# An antibody Fv on the helices of a DUF1476 protein

The target, a DUF1476 family protein from Tropicimonas, offered the antibody Fv a largely helical surface on which acidic and basic side chains lay among hydrophobic ones. Everything said here about structures, outcomes and binding comes from computed predictions, not from measurement.

Target: MSLNDFNQAAHLERSKMALFKHRQKSIEAKFARDEELEFQVRIRSLRFVASWAALLKGDPENGVDRLVERLIREHMRAPGDDSAIAILQEHLGDLADESLLRRKLDEFLQDARAVVLYDKAG

Starting Fv: VH: EVHLVESGGGLVQPGRSLRLSCAASGFTLEFFSMHWVRQAPGKGLEWVSDIKEFSTDTGYADSVKGRFTVSRDNAKNSLYLQMNSLRGEDTAIYYCAKSSEIAYPLGVYPMDVWGQGTTVTVSS VL: DIQMTQSPILLSASVGDRVTITCRASQSVGLSLNWYQQRTNGSPRLLIYAASRLYSGVPSRFSGSGSGTDFTLTINSLQPDDEADYYCQQEPGRYPPTFGAGTRLEIK

Structure prediction before any mutation:
């Protein structure tokens, strides 16, 4: 999958969310303090960032699940952005600096929240 | 290396129960959605059940709802299918399968790893 | 539930031929369509995911196309090892996964 395909797929997902914008806001308010929801959103964001990082580095397709496993396992041991950034810095090296990684994590967290809320609203 | 190994199949009488197991190695089973898929003799593949990652959220085919229960034991890295009130039409090879995140931006989660299957025969 | 209709049910072809297997969904599944191969006495094996993406380790003579309701698996230059059953499968956000009934490919 190319970066153009990745961006198009992400755009398509956001376009689907536009049809449910009012409903999404109501659902977000209902689940604002739900610890299970926050966990699912975080795990989903790690999946987004793993796929992006694998694509940026040119990893083989079968490497995506391995990076997902690594990110989730470390998050469960030491929650927070710092654990993900450390793994991503090791994986990507010079391809991404910490500033880019923090922006991507935030962007993917917001994308993940929209997707998880959309799935639950079904 | 990533493996799934099913066990627990056998010959049972109608109305009886059987518990299938699926042992995972090379990955953390809890991190991925897991499926049971069956195949009756000479027939195609039929999805039976799934369990979502990090969740007790489960799904079942209509043909098995109320009779089959999927579960996961994270300490043993294993998936289970409890099959109660077995019927002749439940006779099949039962496979466990793992979903992949390989196409996450497209919202597609193919079953990329399958076990060898375990055979269940329900006969008088 | 989404019903998947595969055709043909049985296909007979020779080594070197190009064959096409079709799959139609009863309602749109977007790109959420996967293809699996199952050889005699074997387990299913992922070939194509997301309608057109070739899974790692699958020969490039396999290809997939389509979106929405109509999907095609194509095998170019058939090899003896391609004799198998082929299944399409949709995987939902909201619907249970369903498989097509399968296509048996026999090599003459």
């Amino acid at each position: 999958m190319s970066l153009n395909d990745f961006n198009q797929a992400a755009h398509l997902e956001r376009s689907k969310m536009a049809l449910f914008k009012h409903r999404q806001k109501s659902i977000e308010a209902k689940f604002a303090r739900d610890e299970e929801l926050e966990f699912q959103v975080r795990i989903r964001s790690l999946r987004f960032v793993a796929s992006w990082a694998a694509l940026l580095k040119g990893d083989p397709e079968n490497g995506v699940d391995r990076l997902v496993e690594r990110l989730i396992r470390e998050h469960m041991r030491a929650p927070g952005d710092d654990s993900a950034i450390a793994i991503l810095q090791e994986h990507l090296g010079d391809l991404a600096d910490e500033s880019l990684l923090r922006r991507k994590l935030d962007e993917f967290l917001q994308d993940a929240r929209a997707v998880v809320l959309y799935d639950k609203a079904g | 290396e990533v493996h799934l190994v099913e066990s627990g199949g056998g010959l049972v009488q109608p109305g009886r129960s059987l518990r299938l197991s699926c042992a995972a190695s090379g990955f953390t089973l809890e991190f991925f959605s897991m499926h049971w898929v069956r195949q009756a003799p000479g027939k195609g593949l039929e999805w039976v059940s799934d369990i979502k990652e990090f969740s007790t959220d489960t799904g079942y085919a209509d043909s098995v709802k109320g009779r089959f229960t999927v579960s996961r034991d994270n300490a043993k890295n294993s998936l289970y299918l409890q099959m109660n009130s077995l019927r002749g039409e439940d006779t099949a090879i039962y496979y466990c399968a793992k979903s992949s995140e390989i196409a996450y931006p497209l919202g597609v989660y193919p079953m990329d790893v399958w076990g060898q299957g375990t055979t269940v025969t329900v006969s008088s | 539930d989404i019903q998947m209709t595969q055709s043909p049910i049985l296909l007979s072809a020779s080594v070197g031929d190009r064959v096409t297997i079709t799959c139609r969904a009863s309602q749109s599944v977007g790109l959420s369509l996967n293809w699996y191969q199952q050889r005699t006495n074997g387990s299913p094996r992922l070939l194509i995911y997301a309608a057109s993406r070739l899974y790692s380790g699958v020969p490039s003579r396999f290809s997939g196309s389509g979106s929405g309701t109509d999907f095609t698996l194509t095998i170019n230059s058939l090899q003896p090892d391609d004799e198998a059953d082929y299944y399409c499968q949709q995987e939902p956000g909201r619907y249970p996964p369903t498989f097509g009934a399968g296509t048996r490919l026999e090599i003459k």

Numbering is sequential along each chain. Antibody residues are marked VH or VL, and unmarked residues belong to the target.

At the start, CDR-H1 lay against D65, E69 and R73, and CDR-H2 reached R47 and a hydrophobic patch around I43 and I72. CDR-H3 ran past V68 and F48 toward the target's N-terminus. Each trial was compared with the incumbent, the best design up to that point.

## CDR-H2 at R47 and the hydrophobic patch

Trial 1, VH E53D, was predicted to boost binding. The glutamate had packed against R47 and formed a salt bridge with it, and the aspartate kept the bridge without the packing. A shorter acid may have held the same charge pair with less flexibility to give up. This design became the incumbent.

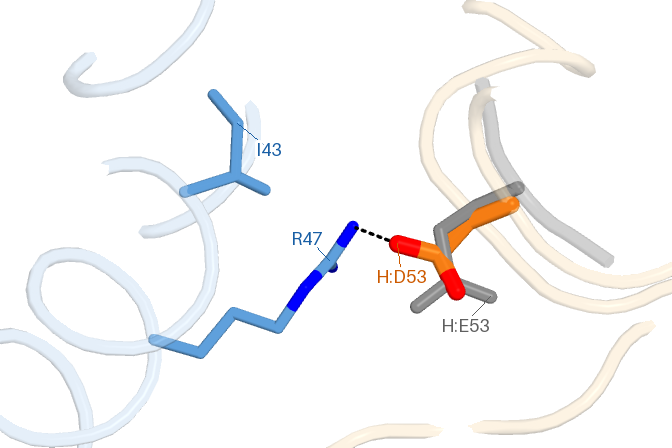
VH E53D near I43 and R47, with the old side chain in gray, the new one in orange and target residues in blue. Here and below, any dashes link polar atoms that lie close in one sampled model; the text follows the consensus of the predictions, so the two can differ.

In trial 2, VH F54L was predicted to weaken binding and was not kept. Phenylalanine had touched F39, I43, I72 and M76, whereas leucine missed M76, and VH P105 also lost F48. The smaller side chain may have covered the patch less fully in this setting.

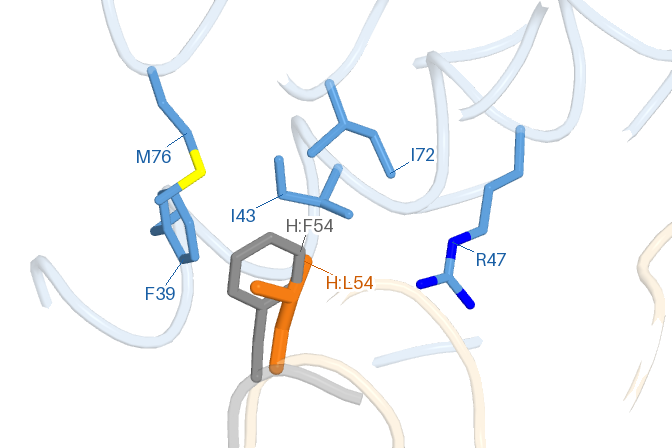
VH F54L with F39, I43, R47, I72 and M76.

## CDR-L3 and the CDR-H3 loop

VL P92Y, in trial 3, left predicted binding about level. Neither residue at this CDR-L3 position touched the target steadily, although VH P105 traded F48 and S51 for A10. The incumbent stayed.

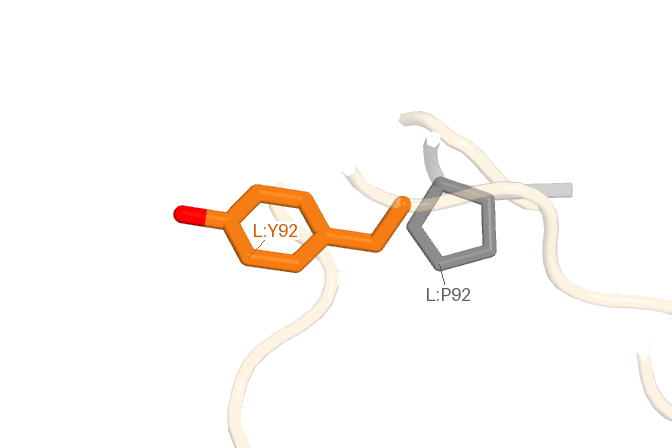
VL P92Y, with no target residue near enough to be drawn.

Trial 4, VH P105F, scored about the same as the incumbent and was not adopted. Proline had rested on F6, F48 and S51, and phenylalanine exchanged F48 for A9. The larger ring seemed to move the contact without improving it.

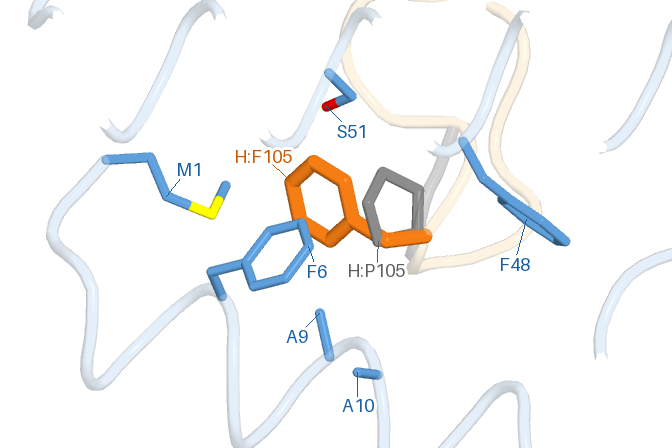
VH P105F with M1, F6, A9, A10, F48 and S51.

Trial 5 combined VH F54L, E101T, P105F and L106F, and gave a better predicted binder. VH T101 gave up the glutamate's salt bridge to R47 but still packed on R47 and V68, reached V64 and added a hydrogen bond to D65. Plausibly, a small hydroxyl-bearing residue suited the neighborhood of D65 better than another acid.

VH F105 now packed on F6, A10, S51, W52, L55 and F108, a largely hydrophobic site suited to an aromatic ring. VH F106 met A9, A10 and L55, where leucine had met M1. The backbones of VH I102, Y104 and F105 hydrogen-bonded to S51, while VH L54 missed M76 but gained a backbone bond to Q40. No single mutation could be credited, and neither VH F54L nor VH P105F had helped alone. The whole set passed into the new incumbent.

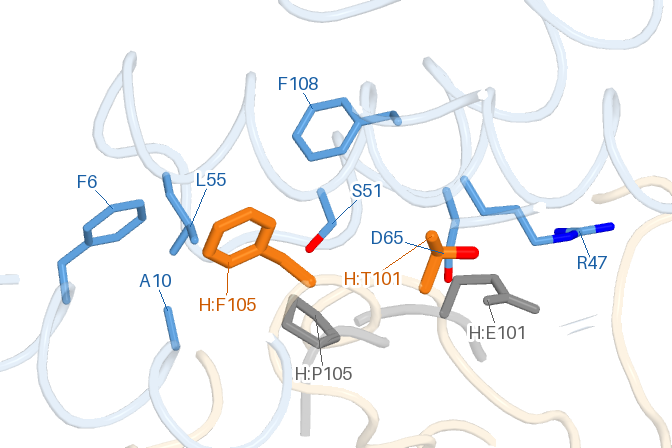
VH P105F and E101T with F6, A10, R47, S51, L55, D65 and F108.

## CDR-H1 beside D65, V68 and E69

Trial 6, VH F32Y, scored far below the incumbent. Phenylalanine had packed on D65, V68 and E69. Tyrosine hydrogen-bonded to E69 but lost V68, and the bonds from the VH T28 backbone to E69 and from VH S100 to D65 disappeared. Accommodating the hydroxyl may have disturbed the neighboring contacts.

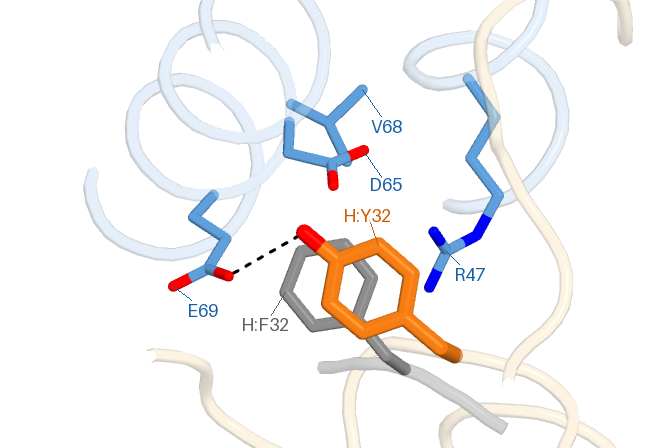
VH F32Y with R47, D65, V68 and E69.

VH F32S, in trial 7, was computed to be strongly unfavorable. Serine lost the ring's packing and only grazed R47. The Fv shifted, with VH F31 leaving M76 and VH L54 leaving F39 and Q40, which suggested that the ring helped to seat the antibody. Neither substitution for VH F32 was kept.

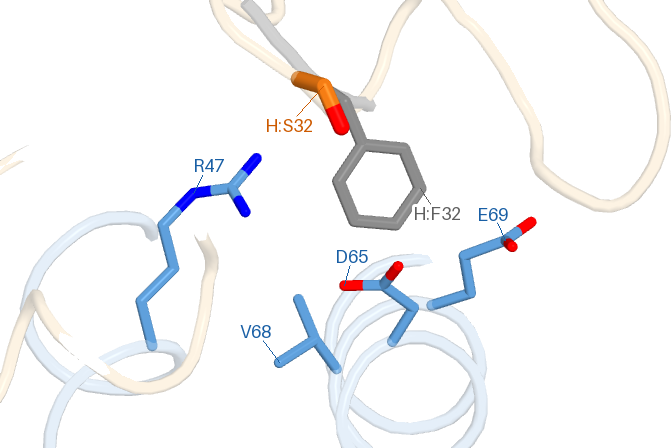
VH F32S with R47, D65, V68 and E69.

## Heavy-chain contacts and the light-chain rim

Trial 8 brought VH S55Q, Y104W and F106L together and was predicted to diminish binding sharply. VH Q55 packed on Q40, which serine had only brushed. Tyrosine at VH 104 had hydrogen-bonded to R44 and packed on R44, R47 and F48, but tryptophan left both arginines and lay on F6, F48 and S51. VH L106 had no steady contact in place of the ring's A9, A10 and L55, and the pose moved. Either CDR-H3 mutation could have unseated the loop, and the set was discarded.

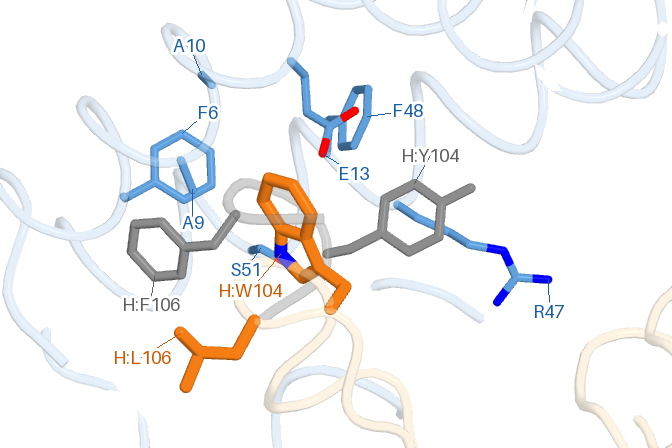
VH Y104W and F106L with F6, A9, A10, E13, R47, F48 and S51.

In trial 9, VH T28H with VL V29P, L31V and R94Q made a far poorer predicted binder. Histidine preserved threonine's hydrogen bonds to E69 but not the one to R73. VL 31 lost A9 and VL 94 lost Y118, while VL 29 had no steady contact in either form. Contacts of VH F31 and L54 also fell away. The cost could not be divided among the mutations, and none was retained.

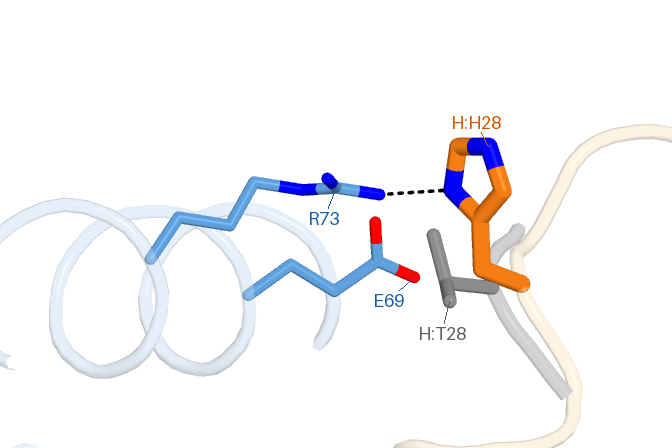
VH T28H with E69 and R73.

Trial 10, VH F32L and D53Q with VL S56R, scored far below the incumbent and was dropped. No reliable pose emerged, so the new contacts were unknown. The mutations removed the ring beside V68, the charge paired with R47 and a small residue against E61, and any of these might have mattered.

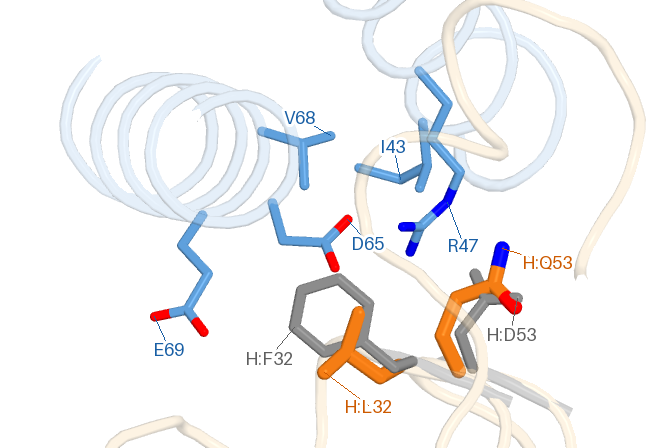
VH D53Q and F32L, laid onto the earlier design's pose, with I43, R47, D65, V68 and E69.

## CDR-L2 near E61

VL Y55R, in trial 11, was predicted to strengthen binding and was carried forward. Tyrosine had no steady contact and arginine only skimmed E61, while VH L54 lost F39 and VH Y104 lost its packing on R44. Attraction to the acidic surface was possible, but the contacts did not explain the gain.

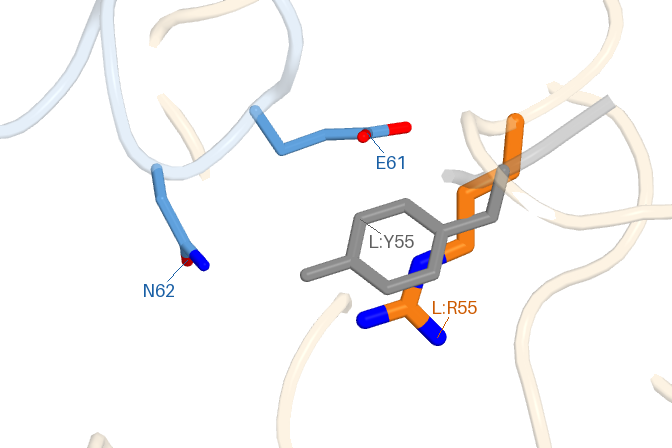
VL Y55R with E61 and N62.

## CDR-H1 and CDR-H3 around D65

Trial 12 joined VH F32Y to VL E91Q and Y95R, and was computed to be highly unfavorable. The VL positions had no steady target contact before or after. Tyrosine again gained a bond to E69 and lost V68, while VH T101 lost V64 and its backbone bond to D65. Extra packing on F39, R44 and F48 evidently did not compensate, and the incumbent stood.

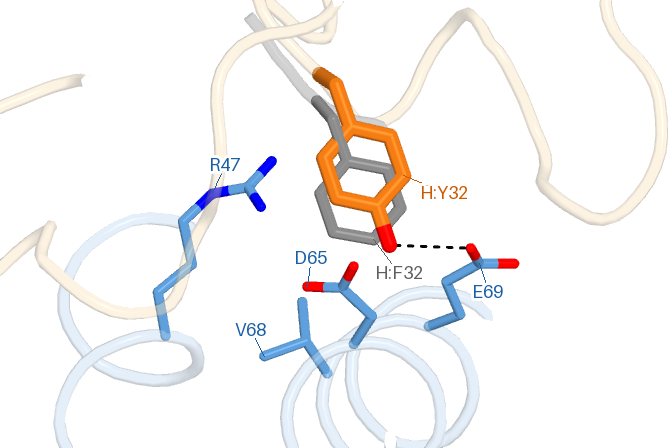
VH F32Y with R47, D65, V68 and E69.

VH F32Y alone, in trial 13, was predicted to weaken binding greatly and was rejected. This time tyrosine kept all of phenylalanine's packing, including V68, and added the bond to E69, but VH T101 lost a hydrogen bond to D65. Loss of V68 therefore could not be the general explanation. Each tyrosine variant had disturbed a neighboring bond to D65, hinting at a site with little room for a hydroxyl.

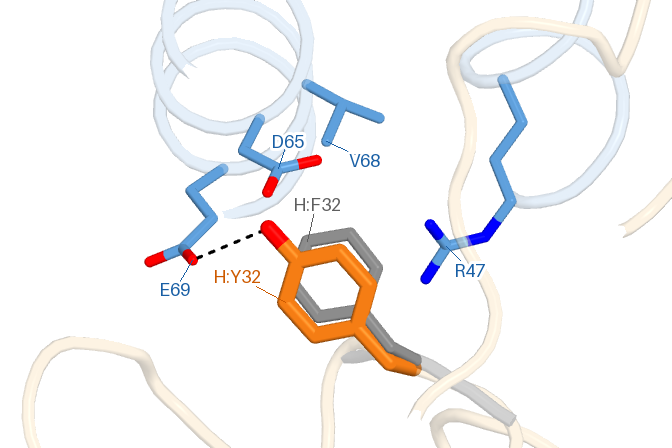
VH F32Y with R47, D65, V68 and E69.

Trial 14, VH F27L, was a poorer predicted binder and was set aside. Phenylalanine had only brushed E69, and leucine made no steady contact. VH T101 lost its bonds to D65 and VH F106 lost A10, although VH I102 and Y104 gained packing. The ring may have supported the shape of CDR-H1, making the effect indirect.

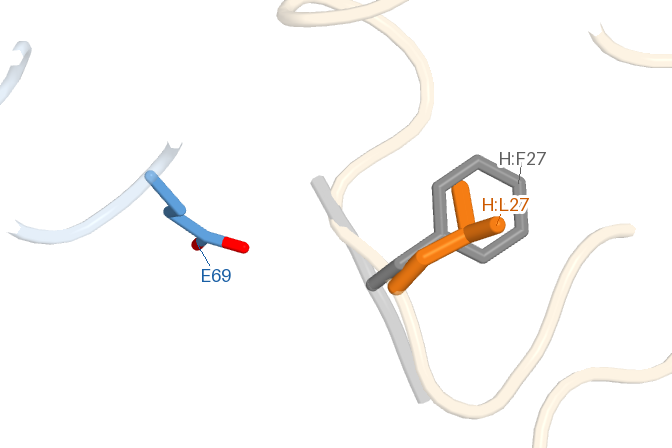
VH F27L with E69.

In trial 15, VH T101K was predicted to diminish binding severely and was not kept. Threonine had fitted among R47, V64 and V68, with hydrogen bonds to S51 and D65. The lysine variant could not be placed with confidence. Its long, positive side chain may have been crowded there or repelled by R47.

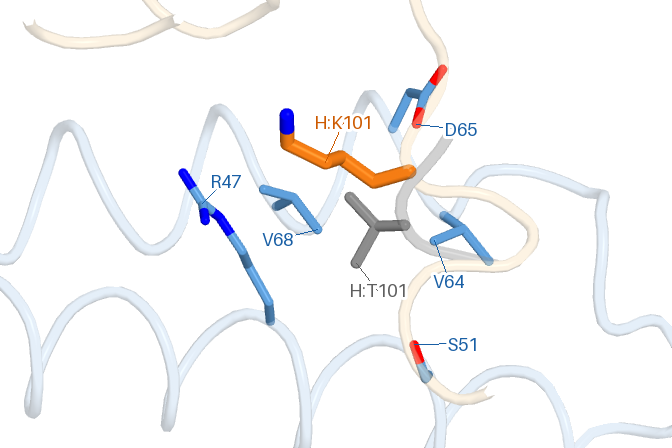
VH T101K with R47, S51, V64, D65 and V68.

## CDR-H3 and the N-terminal helix

Trial 16, VH S99E and G107L with VL L31I, scored above the incumbent. Glycine at VH 107 had hardly touched E13 and K16, whereas leucine packed on K16, M17, F20 and F48 and made a backbone hydrogen bond to K16. VH 99 lost its faint contact with D65, and VL 31 exchanged a faint contact with A9 for one with E13. Elsewhere, VH L54 reached M76 and the VH F105 backbone bonded to R14, while VH T101 lost its bonds to D65. Burial of the leucine was the likeliest source of the gain, though it was never tested alone. All three mutations were kept.

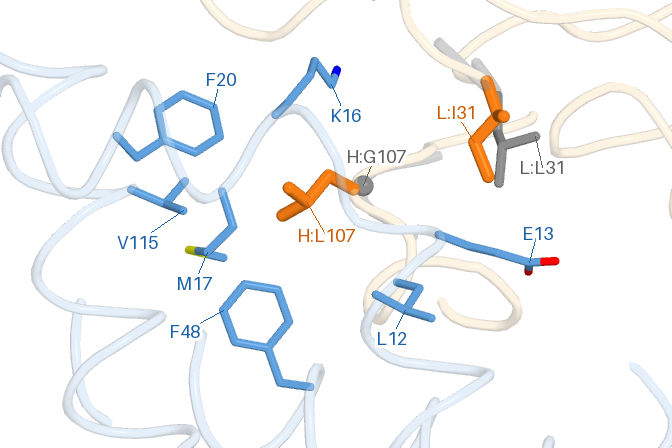
VH G107L and VL L31I with L12, E13, K16, M17, F20, F48 and V115.

## The assembled interface

The trial 16 design was the best overall, a far better predicted binder than the start, with a confidently modelled interface. It carried VH E53D, F54L, S99E, E101T, P105F, L106F and G107L, together with VL L31I and Y55R.

Final Fv: VH: EVHLVESGGGLVQPGRSLRLSCAASGFTLEFFSMHWVRQAPGKGLEWVSDIKDLSTDTGYADSVKGRFTVSRDNAKNSLYLQMNSLRGEDTAIYYCAKESTIAYFFLVYPMDVWGQGTTVTVSS VL: DIQMTQSPILLSASVGDRVTITCRASQSVGISLNWYQQRTNGSPRLLIYAASRLRSGVPSRFSGSGSGTDFTLTINSLQPDDEADYYCQQEPGRYPPTFGAGTRLEIK

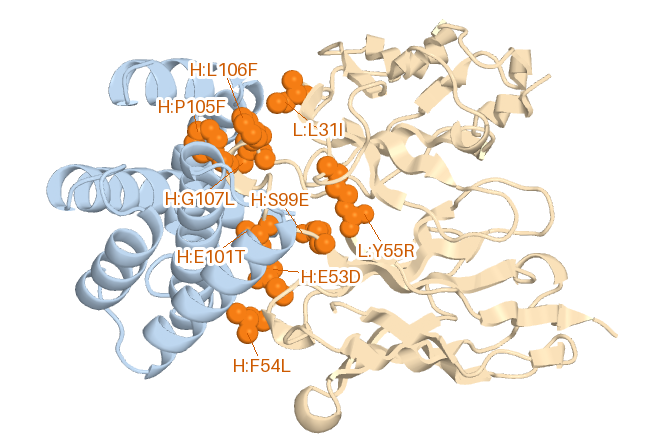
The final complex, with the target in pale blue, the Fv in pale orange and side chains that differ from the start as orange spheres.

The predictions favored phenylalanine at VH 32 against D65, V68 and E69, with another behind it at VH 27, and a short acid at VH 53 opposite R47. Phenylalanine was preferred at VH 54 when tested singly, although leucine served in combination. At the rim, arginine at VL 55 was favored near E61.

In CDR-H3, the favored designs had a compact threonine at VH 101, tyrosine at VH 104 against R44 and R47, and backbone hydrogen bonds to S51. Hydrophobic bulk at VH 105 to 107 covered W52, L55, F108, M17 and F20. The mutations in this loop were supported as combinations rather than singly.

The predictions argued against tyrosine or serine at VH 32, leucine at VH 27 and lysine at VH 101. More tentatively, they argued against giving up the contacts with R44, R47 and R73, even where a mutation offered a new contact elsewhere.